# Mutating a minibinder against a Cryptosporidium GSKIP domain-containing protein

Target, a GSKIP domain-containing protein from Cryptosporidium: MKELVNIVEVLKTDYTDIVKDVKIIQETHNYINLIAYIKRDDCIEKFVLTLDSRGFKILKGKLDNLEGEIYESIESLLQTITPNNWIKYIEDFLRKIVN

Starting minibinder: NEKREKRKFQKLARKLLKIAKKLRKKGIENFSPEELQEFIKQVEEIEKALKKLVRRSKNREYELVERVIKMLLNLLRRELAA

Structure prediction before any mutation:
């Protein structure tokens, strides 16, 4: 509950190049249902997610055919939803390192 | 010495950047399994070299790049398995 809210806050604040908006639909002490607006390629796409102690599950969105899959971290979720924007994040980081 | 170590690190980071550019430009979903396996091999070789640098030096940039390597390998291996 407090831990889950903290995870939602990180999703909202730490990946703003990829995650454009997050809206909580329902919050209970065991889980949070939320909408995330995530950039895929050139478009922002809506994903309905549930978050509990096991991780994230995609309830609705273009990838909802991944039935039963639980993403234990924000990173694994974003790598699955938008691998090419995740690669861009990696590329931008490496550009800052390389002289 | 420190200058030689930094040059080795920069060379490894440039190799990773080149791989990331190729993956992003074409799109990771558009590579064959054989191409993905080759990328994995290249990144694993870079990881091996970087682990030697991390062991000798407690440099935060080396550690962050090691984390990036693990993220990239995870992504490549997931795509290969799909």
């Amino acid at each position: 509950m407090k831990e889950l809210v903290n995870i939602v806050e990180v999703l909202k604040t730490d990946y703003t190049d990829i995650v454009k908006d997050v809206k909580i639909i329902q919050e209970t002490h065991n889980y949070i249902n939320l909408i995330a607006y995530i950039k895929r390629d050139d478009c922002i796409e809506k994903f309905v997610l549930t978050l509990d102690s096991r991780g994230f599950k995609i309830l609705k969105g273009k990838l909802d055919n991944l039935e039963g899959e639980i993403y234990e971290s924000i990173e694994s979720l974003l790598q699955t939803i938008t691998p090419n924007n995740w690669i861009k994040y990696i590329e931008d980081f490496l550009r800052k390192i390389v002289n | 010495n420190e200058k030689r170590e930094k040059r080795k690190f920069q060379k490894l980071a440039r190799k990773l950047l080149k791989i990331a550019k190729k993956l992003r430009k074409k799109g990771i979903e558009n590579f064959s399994p054989e191409e993905l396996q080759e990328f994995i091999k290249q990144v694993e070789e870079i990881e091996k070299a970087l682990k030697k640098l991390v062991r000798r030096s407690k440099n935060r940039e080396y550690e962050l790049v090691e984390r990036v390597i693990k993220m990239l390998l995870n992504l490549l291996r997931r795509e290969l398995a799909a």

All structures, and all judgments of whether binding rose, fell or held, were computed rather than measured.

## Step 1: L17Y and R78H

Binder L17, in helix 1, lay against target E91, L94, R95 and V98, while R78, in helix 3, hydrogen-bonded to target T80. The pair was predicted to be neutral for binding, so the starting design remained the current lead. Y17 covered the same patch and H78 only grazed target Q79, suggesting that the T80 bond was dispensable.

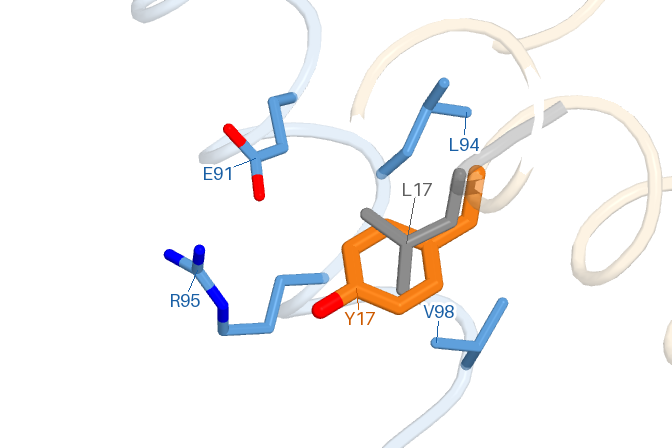
L17Y beside target E91, L94, R95 and V98, with the old side chain gray, the new one orange and target residues blue. Throughout, dashed lines are the polar contacts of just the one model drawn; only those that persist from model to model count as bonds in the text.

## Step 2: Q10R and A20R

In helix 1, Q10 hydrogen-bonded to the backbone of target I97 and N99, and A20 touched target E91. Predicted affinity after these mutations was essentially unchanged, and neither was kept. R10 traded the hydrogen bonds for contact with I97 and V98. R20 rested against E91 without forming a salt bridge, so its charge apparently added little.

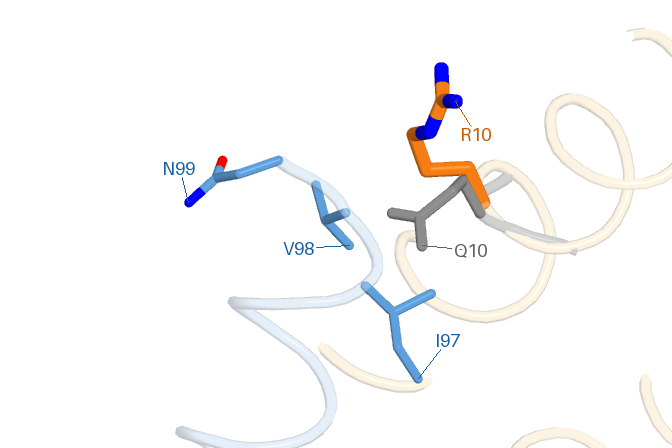
Q10R near target I97, V98 and N99, with the old binder overlaid on the new pose.

## Step 3: Q10I and N74S

Q10 bonded to the target's C-terminal backbone, and N74, in helix 3, to target Q79. The variant likely ranked alongside the current lead, which stayed. I10 leaned on target I97, and the shorter S74 hardly reached Q79. Neither polar attachment seemed essential.

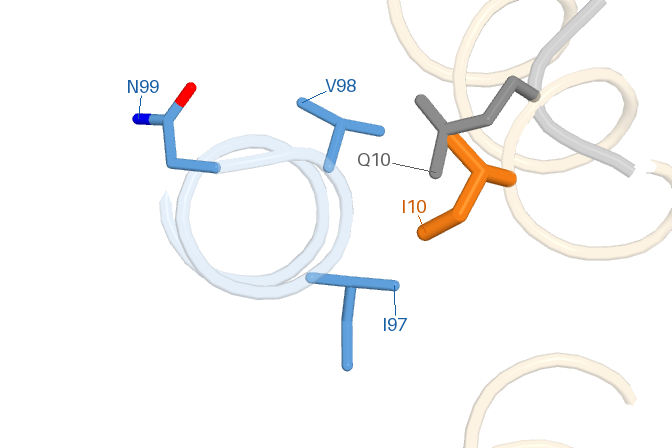
Q10I near target I97, V98 and N99.

## Step 4: R14V and A20V

In helix 1, R14 touched target V98 and A20 touched target E91. These counted as neutral mutations for predicted binding and were dropped. V14 kept the V98 contact, and V20 additionally reached target I90 and L94, but the extra nonpolar contact brought no evident benefit.

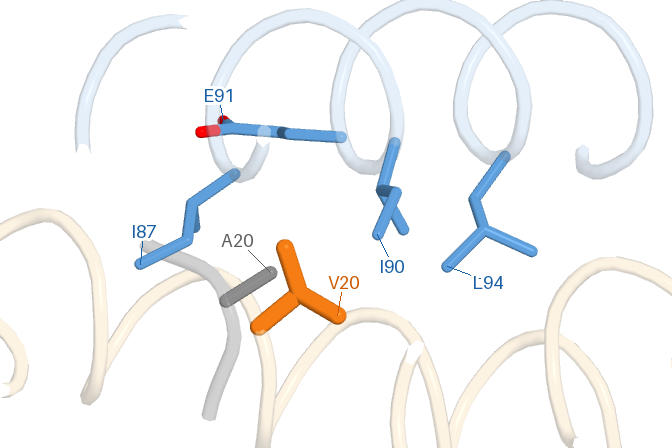
A20V among target I87, I90, E91 and L94.

## Step 5: R14T and L16A

R14 met target V98, while nearby L16 rested on target L94. Modelled affinity held about level, leaving the current lead in place. Both smaller side chains only brushed their partners, which suggested that neither position was a major anchor.

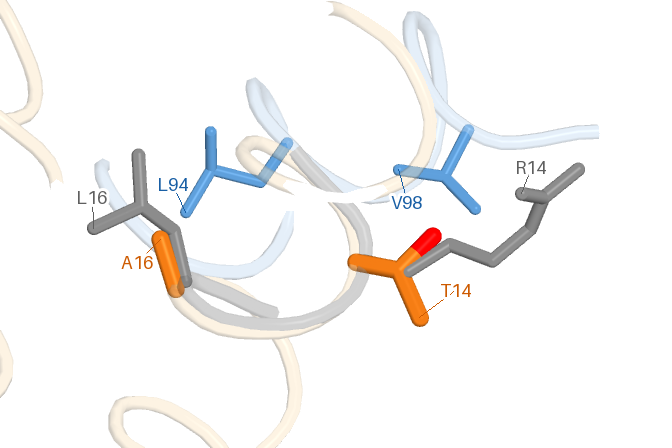
R14T and L16A near target L94 and V98, with the old binder overlaid on the new pose.

## Step 6: A20W and R67K

A20 touched target E91, and R67, in helix 3, formed a salt bridge with target E75. The binder was expected to rank with the current lead, which was retained. W20 contacted target I87, I90 and E91 and hydrogen-bonded to the I87 backbone, while K67 preserved the bridge. Binder K21 and R24 lost some packing, perhaps offsetting what the indole added.

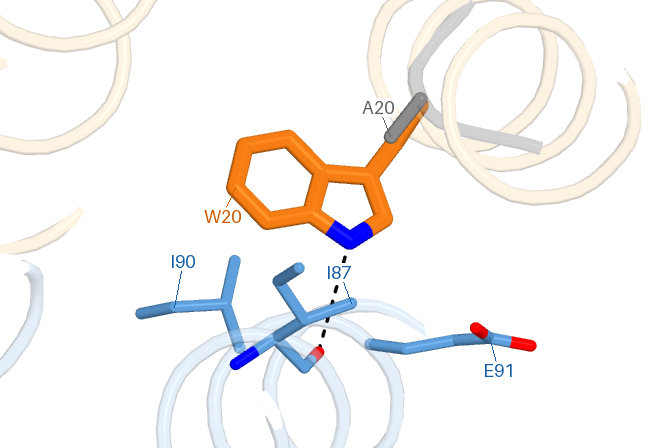
A20W beside target I87, I90 and E91, with the old binder overlaid on the new pose.

## Step 7: A20K and L75Y

A20 sat against target E91, and L75, in helix 3, against the nonpolar target residues P83 and I87. The pair was a predicted downgrade and was discarded. The complex could not be modelled reliably, so contacts offered no explanation. Position 20 had accepted arginine and tryptophan, making a poorly fitting Y75 plausible, though unproven.

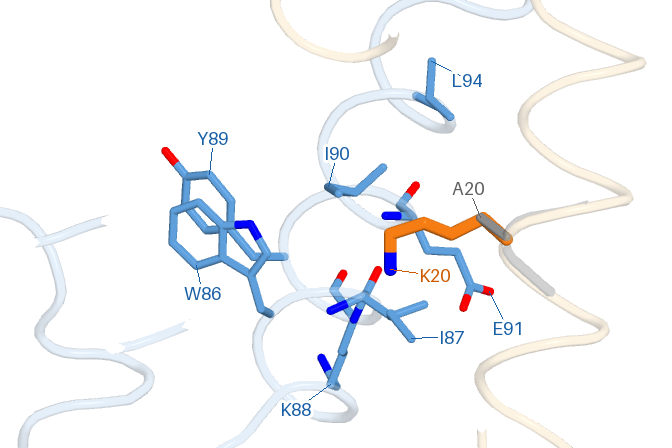
A20K near target I87, I90, E91 and L94, with the variant overlaid on the earlier design's pose.

## Step 8: R24S and N74Q

R24, in helix 1, lay against target K88 and formed a salt bridge with target E91, while N74 hydrogen-bonded to target Q79. Predicted affinity improved, and this variant became the current lead. S24 hydrogen-bonded to E91, whereas Q74 only skimmed Q79. Removing a long, positive side chain from beside K88 may have eased repulsion or crowding, but neither mutation was tested alone.

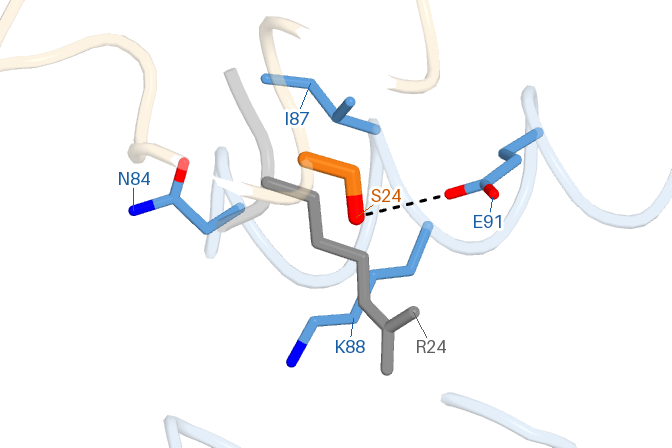
R24S near target N84, I87, K88 and E91.

## Step 9: S24H and L64F

S24 hydrogen-bonded to target E91, and L64, in helix 3, touched target F93. The variant likely bound about as well as the current lead and was not adopted. H24 kept the bond and touched target K88. F64 met F93 as binder V68 lost contact with it, so the ring may merely have redistributed the packing.

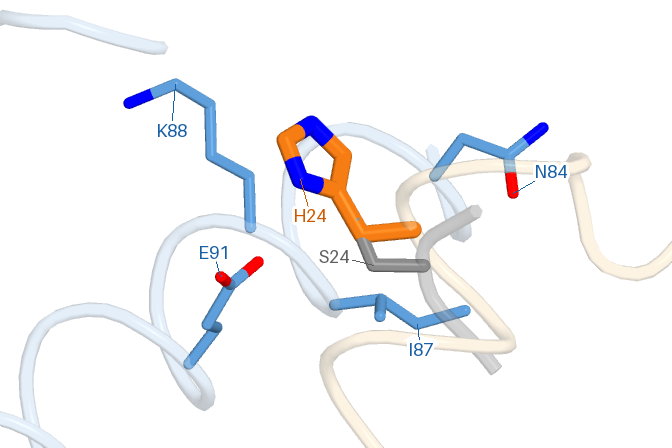
S24H near target N84, I87, K88 and E91.

## Step 10: R14L and S24A

R14 contacted target V98, and S24 bonded to target E91. The mutations were computed to be neutral and were set aside. L14 still met V98, while A24 only grazed target I87, K88 and E91. The serine's hydrogen bond therefore seemed optional: being smaller and less positive than arginine may have mattered more.

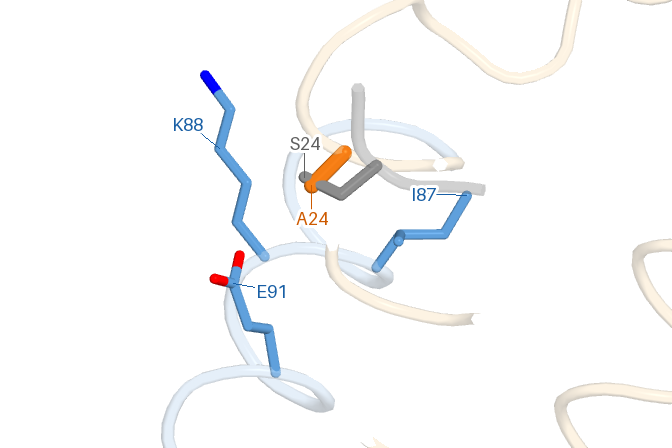
S24A near target I87, K88 and E91.

## Step 11: R67K and Q74N

In helix 3, R67 paired with target E75, and Q74 lightly touched target Q79. Predicted affinity stayed about the same, as did the current lead. K67 again maintained the salt bridge, and N74 had little contact with Q79. That the original asparagine could return without evident cost pointed tentatively to R24S as the source of the gain in step 8.

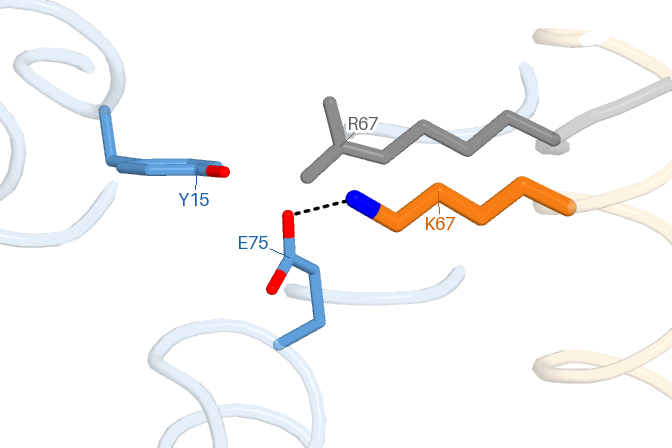
R67K near target Y15 and E75.

## Step 12: L64V and R78Q

L64 rested on target F93, and R78 hydrogen-bonded to target T80. The variant was predicted to rank level with the current lead and was not kept. V64 still reached F93, so nonpolar side chains of several sizes appeared adequate there. Q78 only brushed target Q79, again suggesting that the T80 bond mattered little.

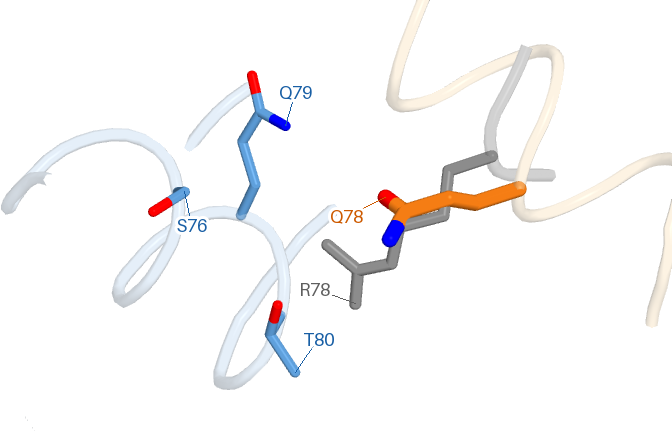
R78Q near target S76, Q79 and T80.

## Step 13: L17Y and E29I

L17 contacted target E91, L94, R95 and V98, and E29, in the loop after helix 1, hydrogen-bonded to target N84. Together the mutations were a downgrade to predicted binding and were rejected. Y17 kept its partners, but I29 made no lasting contact. Binder I28 also lost its backbone bond to N84, and L23 its contact with target I87. Since L17Y had been tolerated in step 1, a loosened loop was the likelier cause.

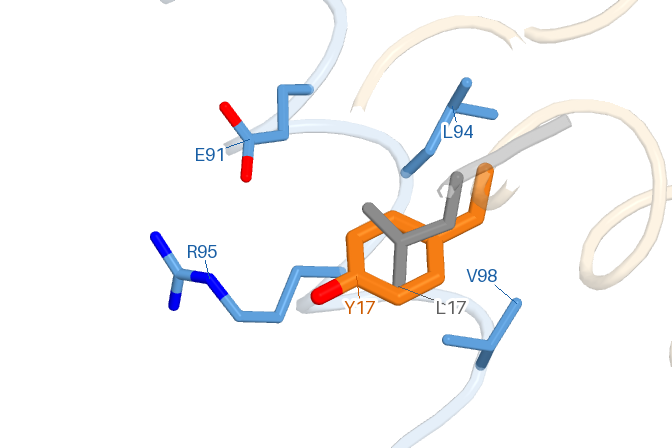
L17Y beside target E91, L94, R95 and V98.

## Step 14: A20R and L75Q

A20 touched target E91, and L75 lay across target Q79, P83 and I87. Computed affinity was about unchanged, and the current lead stood. R20 stayed against E91, but Q75 retained only a glancing contact with Q79. The binder shifted, gaining a salt bridge between its R60 and target D14, which may have compensated for the lost leucine packing.

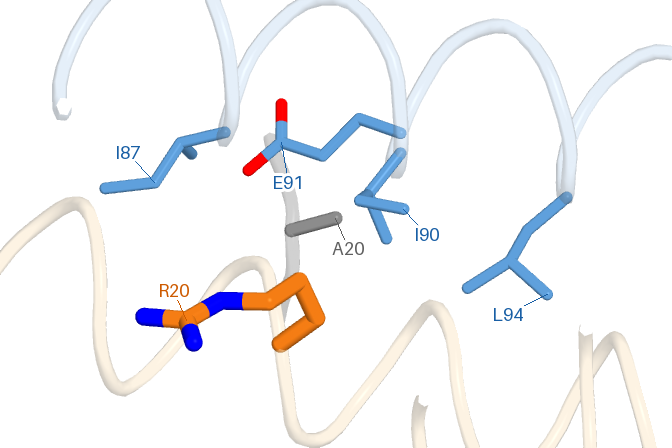
A20R near target I87, I90, E91 and L94.

## Step 15: E45G and V68Y

E45, in helix 2, had no persistent target contact, while V68, in helix 3, touched target I90 and F93. The variant was predicted to rank far above the current lead and replaced it, carrying both mutations forward. Y68 kept those partners and also reached target W86. Binder V65 gained contact with F93, and R67 a hydrogen bond to target S73. G45 made no steady contact, so a ring filling this aromatic, nonpolar patch was the likely reason, although V68Y was not isolated.

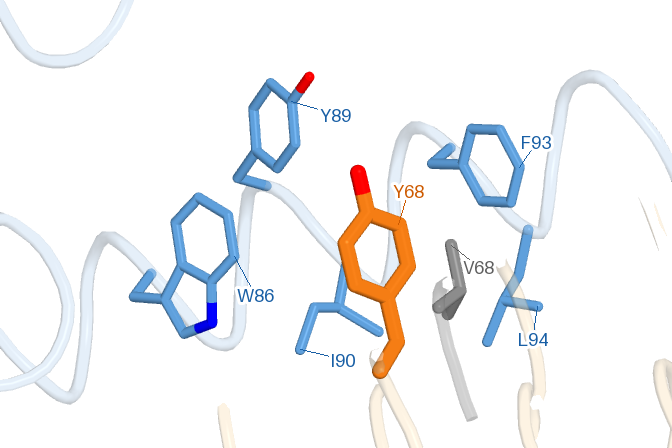
V68Y among target W86, Y89, I90, F93 and L94.

## Step 16: Y68W and Q74N

Y68 lay against target W86, I90 and F93, and in this lead Q74 hydrogen-bonded to target Q79. The pair was a predicted step down in binding and was dropped. W68 kept I90 and F93 but exchanged W86 for target Y89, and binder V65 lost F93. The shorter N74 no longer held Q79. The indole may have been too bulky, the missing bond may have mattered, or both.

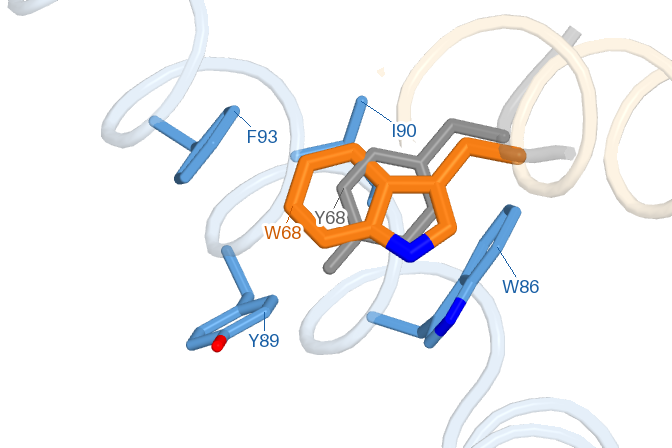
Y68W among target W86, Y89, I90 and F93.

## Step 17: L75E and R78A

L75 covered target Q79, P83 and I87, while R78 only grazed target Q79 and T80. Predicted affinity was reduced, and the current lead was retained. E75 on the binder kept Q79 and P83 but lost I87, and A78 made no stable contact. Since R78 had been replaceable before, the likelier cost was a charge beside a nonpolar patch, where uncharged glutamine had been tolerated.

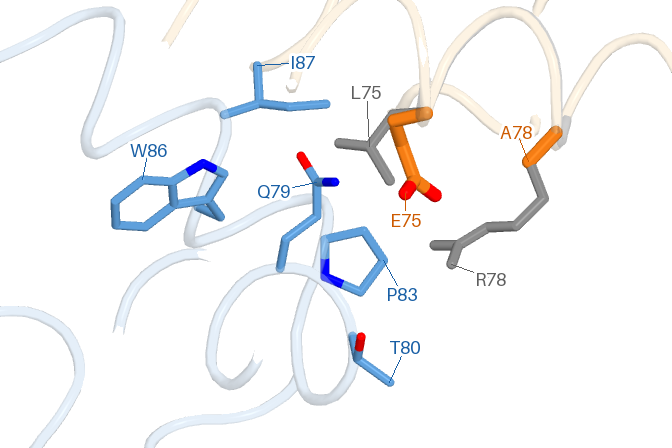
L75E and R78A near target Q79, T80, P83, W86 and I87.

## The final design and what the target wants

The best design, from step 15, carried R24S, E45G, V68Y and N74Q. It had a confidently modelled interface and was predicted to bind far better than the start.

Final sequence: NEKREKRKFQKLARKLLKIAKKLSKKGIENFSPEELQEFIKQVEGIEKALKKLVRRSKNREYELVERYIKMLLQLLRRELAA

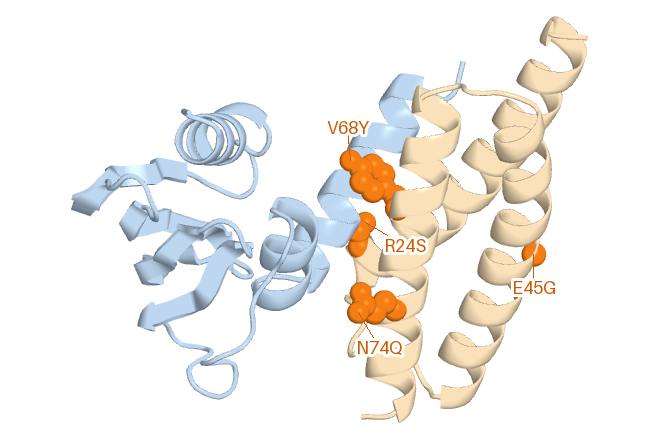
The final complex, with the target pale blue, the binder pale orange and side chains that differ from the start as orange spheres.

The predictions favored covering the target's nonpolar helical face, from P83 to I97, with binder helices 1 and 3. Tyrosine at binder position 68, against target W86, I90 and F93, accompanied the largest gain. Around it, the models supported nonpolar residues at 64 and 65 for target F93, and leucine at 75 for target P83 and I87.

At the polar margins, they favored a residue smaller than arginine at binder position 24, and keeping the I28 and E29 loop bonded to target N84. Either arginine or lysine at 67 paired with target E75, and glutamine at 74 reached target Q79. Binder positions 10, 14, 16, 17 and 78 tolerated substitutions, and extra bulk at 20 brought no predicted gain.

The changes to avoid were tryptophan at 68, tyrosine or glutamate at 75, and isoleucine at 29. Each was tried only alongside another mutation, so these cautions remain inferences.